Biochemist: The target is the conodipine-M alpha chain from Acropora, possibly just one domain of it: MRTTVILFDLLLLLAVYDGVTSSCFVMHNGCSVPLDVYVPYKSTFTPACKKHDVCYYCGQHWGWSQRDCDERFKKDMYKLCESKYGKKRFLGSLFNKERLCKSSGADAYHLAVRTGGHLYYESKSPDWCKETCAKNYGDPFKSL

The starting design is a 70-residue minibinder: QKKKKLSSFRQAVIAVIQKFAAKAIKAAGGGGDDEDEKEEKFHKYYKKNKKEFEKELKKFAKKVEKELKQ

The two are predicted to dock like this:
Amino acid sequence: MRTTVILFDLLLLLAVYDGVTSSCFVMHNGCSVPLDVYVPYKSTFTPACKKHDVCYYCGQHWGWSQRDCDERFKKDMYKLCESKYGKKRFLGSLFNKERLCKSSGADAYHLAVRTGGHLYYESKSPDWCKETCAKNYGDPFKSL
Amino acid sequence: QKKKKLSSFRQAVIAVIQKFAAKAIKAAGGGGDDEDEKEEKFHKYYKKNKKEFEKELKKFAKKVEKELKQ
Repeated sequence: MRTTVILFDLLLLLAVYDGVTSSCFVMHNGCSVPLDVYVPYKSTFTPACKKHDVCYYCGQHWGWSQRDCDERFKKDMYKLCESKYGKKRFLGSLFNKERLCKSSGADAYHLAVRTGGHLYYESKSPDWCKETCAKNYGDPFKSL
Repeated sequence: QKKKKLSSFRQAVIAVIQKFAAKAIKAAGGGGDDEDEKEEKFHKYYKKNKKEFEKELKKFAKKVEKELKQ
């Protein structure tokens, strides 16, 4: 069991590292928590969470405010709701999953970062933020 | 030190959302394994308790600010 767990952790590190070395090195946590527990909309919003993380790391270097990052995060999550549920809007008029994804999913995440994001918006960007690929990844003036 | 704290704070902010989802599932009498059902329970609970969600976020922010001063 310990050998399997250690090997699993190493494989996860290698997978993340391989992704970075193949195209662009950026650091992000996505929408994850340290425990394997249910997080609403985690898979749906993970791309927006990752971009938002990079925006928070690199905003000091590129001149993106925390508010710039947070507003893009909301817009990107709205787009992800539309992509996932937009074709089902007709069938679910009373329980429109797209609307709920936005109003209770995306808005909850946006409120969370508006309320607590100042605690982790990076005051000094790490060196990897200087790369053009990191700028493109986290740029709050570009949509997902 | 600062990078490690920032990563932990990101996860903690998401954890407030996770804690509210757990409360929603408990209030509905437990949940099935279907994420769509869990998300529906979360929406119903969140709509009724949005102010409490905001309060928990502010409480978390104050706690972290206090710990950073120490």

Where does it sit?

Structural biologist: Its two helices cover a largely hydrophobic helical stretch of the target, including A108, Y109, L111, A112, L119 and Y120, and a loop bearing V37, Y38, V39, P40 and Y41. All structures and outcomes here are computed, with no experimental test behind them.

Biochemist: Binder F53, in helix 2, rests against target A108 and L111. Sort F53W into one of three bins: stronger, weaker or unchanged binding.

Structural biologist: Weaker, by prediction. Tryptophan keeps A108 but loses L111, and contacts along binder helix 1 shift. The larger ring probably fits this patch less well.

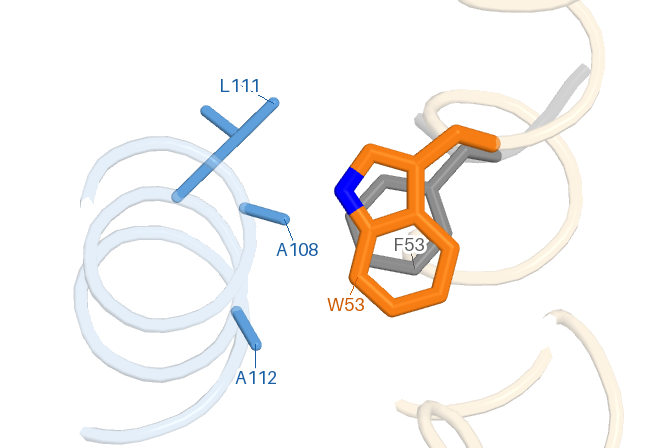
F53W beside target A108, L111 and A112, with the old side chain gray, the new one orange and target residues blue. Here and below, any dashes link polar atoms that lie close in one sampled model; the text follows the consensus of the predictions, so the two can differ.

Biochemist: Binder A21, in helix 1, lies against target Y38 and P40. Does A21W+F53K weaken or strengthen binding?

Structural biologist: It weakens predicted binding greatly, and the binder cannot be placed reliably. Tryptophan may crowd the loop, and lysine brings charge to a nonpolar patch, but their effects cannot be separated.

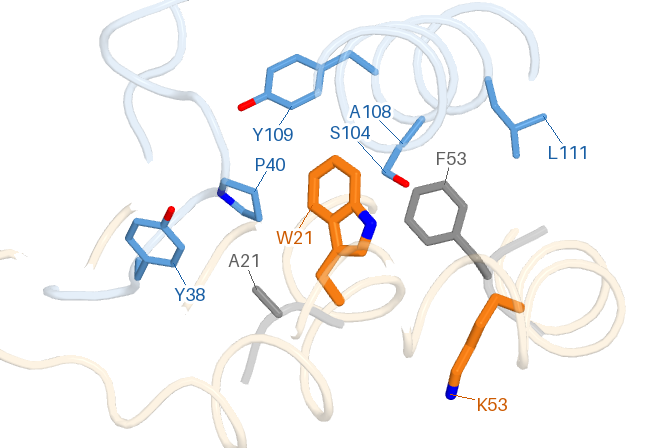
A21W+F53K with target Y38, P40, A108 and L111.

Biochemist: If the binder carried F53I, replacing that same ring, would binding get stronger?

Structural biologist: No, it is expected to weaken sharply. Isoleucine makes no lasting target contact, and hydrogen bonds from binder E39 and E65 disappear. Hydrophobicity alone seems insufficient; phenylalanine's reach and shape probably matter.

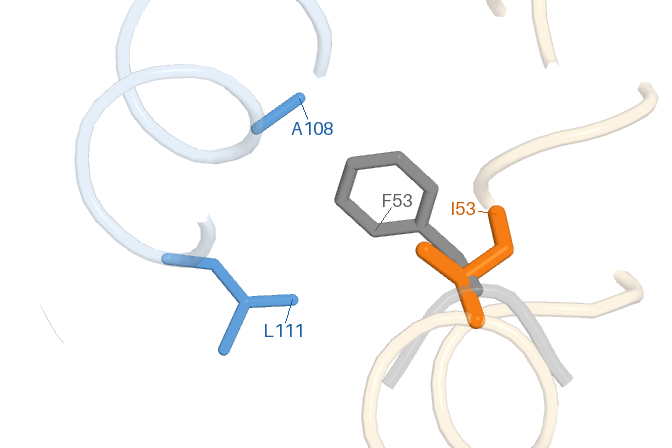
F53I with target A108 and L111.

Biochemist: Binder I17, in helix 1, touches target P40 and Y109. Does I17L help or hurt?

Structural biologist: It hurts in the prediction. Leucine holds Y109 but loses P40. The volume is the same, so isoleucine's branching near the backbone may be what lets it meet both.

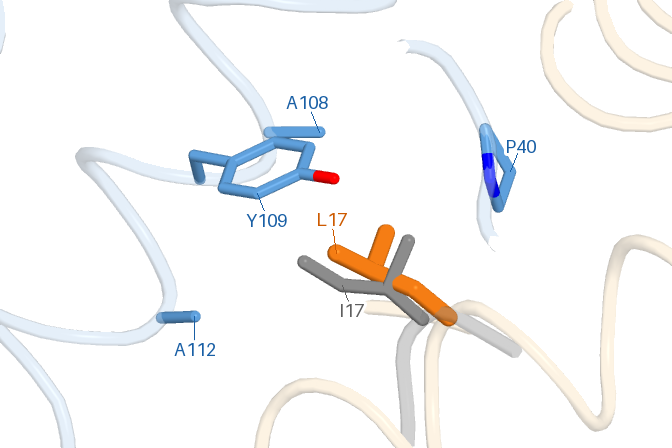
I17L with target P40 and Y109.

Biochemist: Binder R10 leans on target Y120, while binder K58 only grazes target T115. What happens to binding in the R10H+K58L mutant?

Structural biologist: It likely stays put. Histidine hydrogen-bonds to target H52, D53 and the G30 backbone, and leucine settles against T115. Binder E65 loses its hydrogen bond to target H118, so gains and losses may cancel. The starting sequence remains the working design.

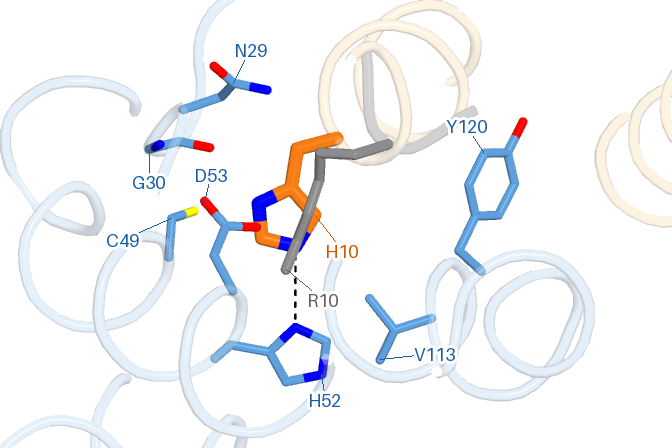
R10H with target G30, H52, D53 and Y120.

Biochemist: Binder F9, in helix 1, contacts target L119 and Y120. Should I expect F9I to boost binding?

Structural biologist: Yes, a boost is predicted, and F9I enters the working design. Isoleucine touches the same residues, so the contacts don't explain the gain. A smaller hydrophobic side chain may simply sit more comfortably.

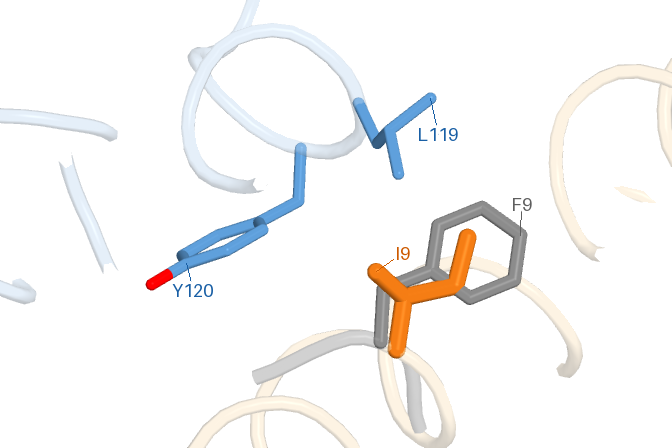
F9I with target L119 and Y120.

Biochemist: Binder Q11 rests on target P34. Which bin for Q11E: stronger, weaker or unchanged?

Structural biologist: Essentially unchanged, as modelled. Glutamate trades P34 for a hydrogen bond to target N29, apparently an even exchange. Q11 stays.

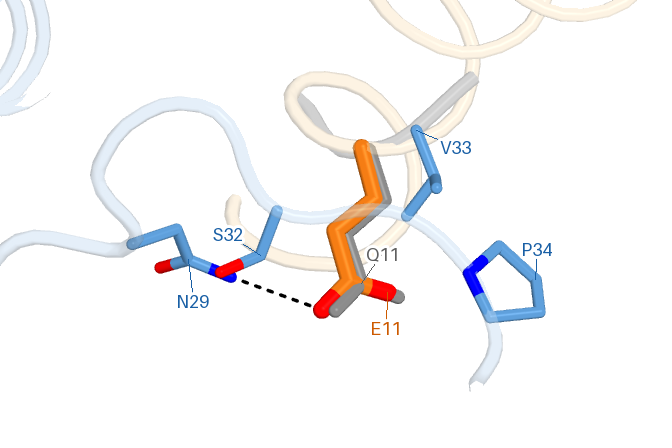
Q11E with target N29 and P34.

Biochemist: Binder V13 meets target A112 and Y120, and binder Y46 meets target S104 and A108. Does V13A+Y46F weaken or strengthen binding?

Structural biologist: Predicted binding weakens a great deal. Alanine loses A112, phenylalanine keeps tyrosine's partners, and binder R10, E39 and E65 lose hydrogen bonds. A gap left by valine is plausible, but the missing tyrosine hydroxyl could matter too.

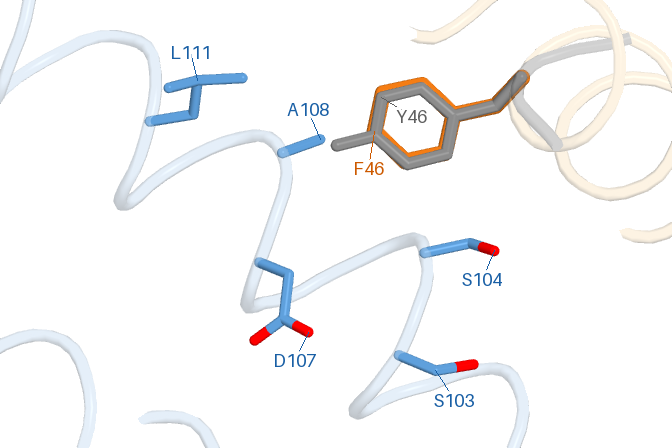
Y46F with target S104 and A108.

Biochemist: Binder Q18, in helix 1, lies along target V37 and V39. With Q18A, would binding get stronger?

Structural biologist: No, it is expected to stay about the same. Alanine only skims the loop, suggesting that glutamine's contacts add little net benefit. The substitution is not kept.

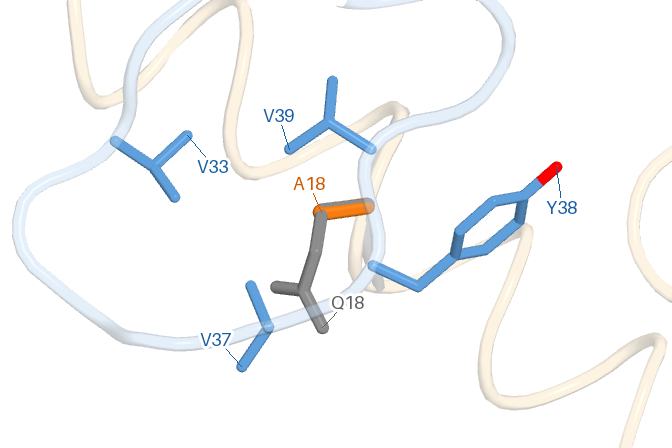
Q18A with target V37, Y38 and V39.

Biochemist: Binder F42, in helix 2, sits on target P40. Does F42K help or hurt?

Structural biologist: It hurts badly in the prediction, and no dependable binding arrangement emerges. Aromatic rings pair well with proline, and a flexible, charged lysine probably cannot supply that surface.

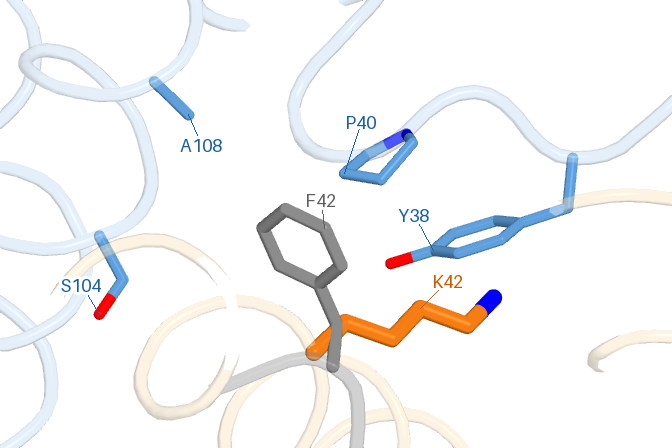
F42K laid onto the earlier design's pose, with target Y38, P40 and A108.

Biochemist: Binder E35 touches target Y38. Binder E39 contacts target Y38 and Y41, with hydrogen bonds involving the backbone. What happens with E35D+E39Y?

Structural biologist: Binding likely drops steeply. Aspartate hardly reaches Y38, and tyrosine lies against target P40 and Y41 without those hydrogen bonds. Losing them may loosen the loop's grip, though either substitution could contribute.

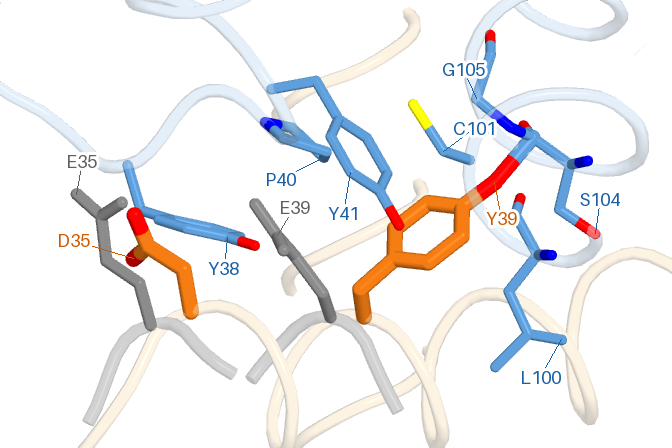
E35D+E39Y with target Y38, P40 and Y41.

Biochemist: Should I expect a boost from E39M alone, changing that same glutamate?

Structural biologist: No, expect a decline. Methionine retains only target Y41. Both replacements lose the hydrogen bonds, which suggests that this position needs polar bonding to the loop as well as packing.

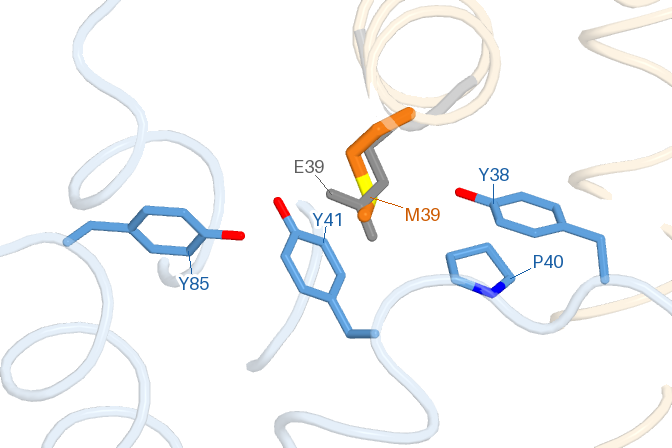
E39M with target Y38, P40 and Y41.

Biochemist: Binder K38 lies against target Y38. Binder H43 hydrogen-bonds to target Y41 and S104 and touches L100. Is K38L+H43A stronger, weaker or unchanged?

Structural biologist: Stronger, by prediction, so both join F9I in the working design. Leucine keeps Y38, while alanine touches L100 and has a backbone hydrogen bond with S104. Binder F42 now also reaches target Y41 and A108, and binder E35 hydrogen-bonds to target S43. Removing histidine may let helix 2 settle closer, and leucine may suit the tyrosine ring, but neither can be credited separately.

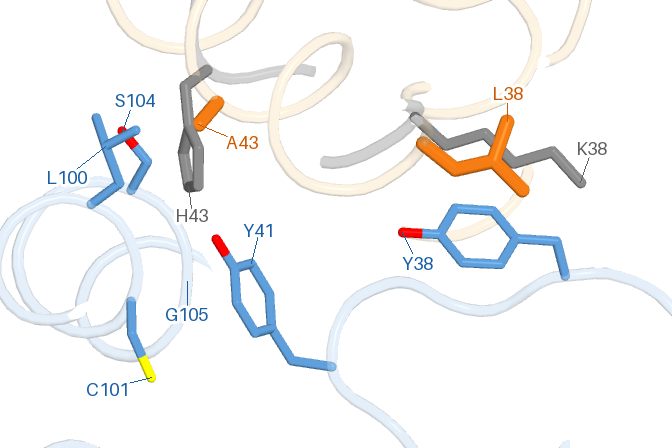
K38L+H43A with target Y38, Y41, L100 and S104.

Biochemist: Return to binder Q11, on target P34, and binder Q18, on target V37 and V39. Does Q11E+Q18N weaken or strengthen binding?

Structural biologist: It weakens modelled binding. Glutamate stays on P34. Asparagine swaps V37 for target Y38 and hydrogen-bonds to the V39 backbone, but binder I14, A21 and E39 lose contacts. The new bond may come at the expense of the surrounding fit.

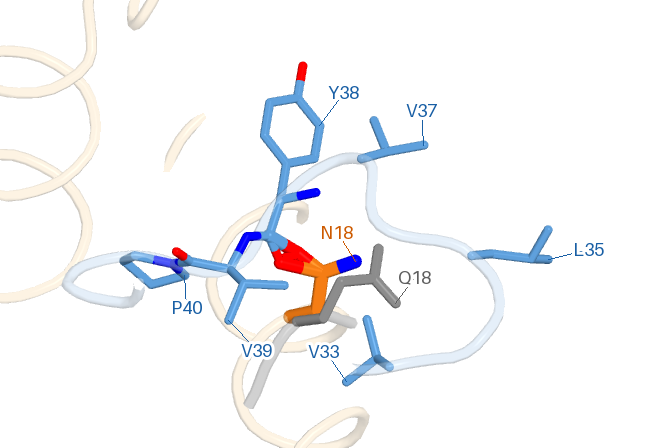
Q18N with target V37, Y38 and V39.

Biochemist: If the binder carried only Q18N at that spot, would binding get stronger?

Structural biologist: No, it is predicted to weaken, so asparagine suffices for a decline. It touches only target V39, and binder A21 and I25 lose target Y38. Since alanine is tolerated in the earlier working design, shortness alone is an unlikely cause; a polar amide close to the helix may disturb the loop's seating.

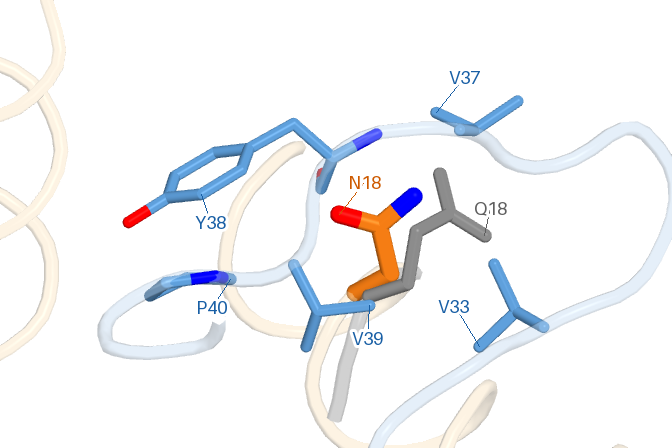
Q18N with target V37, Y38 and V39.

Biochemist: Binder S8 has no consistent target contact. In this working design, binder R10 touches target N29, Y57 and Y120 and forms salt bridges with target D53 and E122. Does S8P+R10S help or hurt?

Structural biologist: It hurts predicted binding. Proline reaches target Y57, but serine only brushes D53 and Y120. The lost salt bridges are a plausible cause, though proline may also distort helix 1.

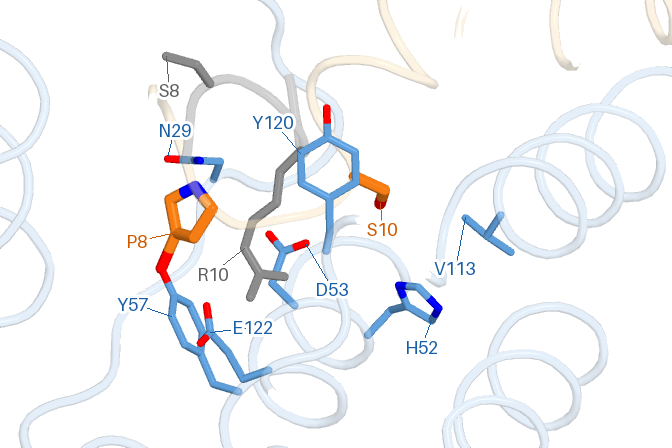
S8P+R10S, with the old binder laid onto the new pose, beside target D53, Y57, Y120 and E122.

Biochemist: Which design comes out best overall?

Structural biologist: The one carrying F9I+K38L+H43A, predicted to bind far better than the start, with a confidently modelled interface: QKKKKLSSIRQAVIAVIQKFAAKAIKAAGGGGDDEDELEEKFAKYYKKNKKEFEKELKKFAKKVEKELKQ

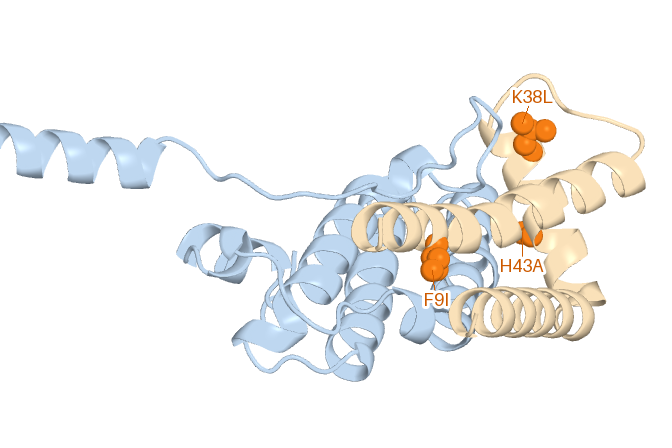
The whole final complex, target pale blue and binder pale orange, with side chains that differ from the start as orange spheres.

Biochemist: So what does this target want from a binder?

Structural biologist: The predictions favor closely fitted hydrophobic side chains: binder I9 on target L119 and Y120, binder I17 on target P40 and Y109, binder F42 on target P40, and binder F53 on target A108 and L111. They also favor glutamate at binder position 39, bonding to the target loop.

From combined substitutions, and so less certainly, they favor binder L38 with A43, and retaining V13, A21 and Y46. Binder position 10 seems to suit a polar side chain that reaches target D53, while position 11 tolerates glutamate.

They argue against lysine at binder position 42, tryptophan or isoleucine at 53, leucine at 17, asparagine at 18, and giving up the hydrogen bonds at 39. Throughout, fit appears to count for more than added bulk or an extra hydrogen bond.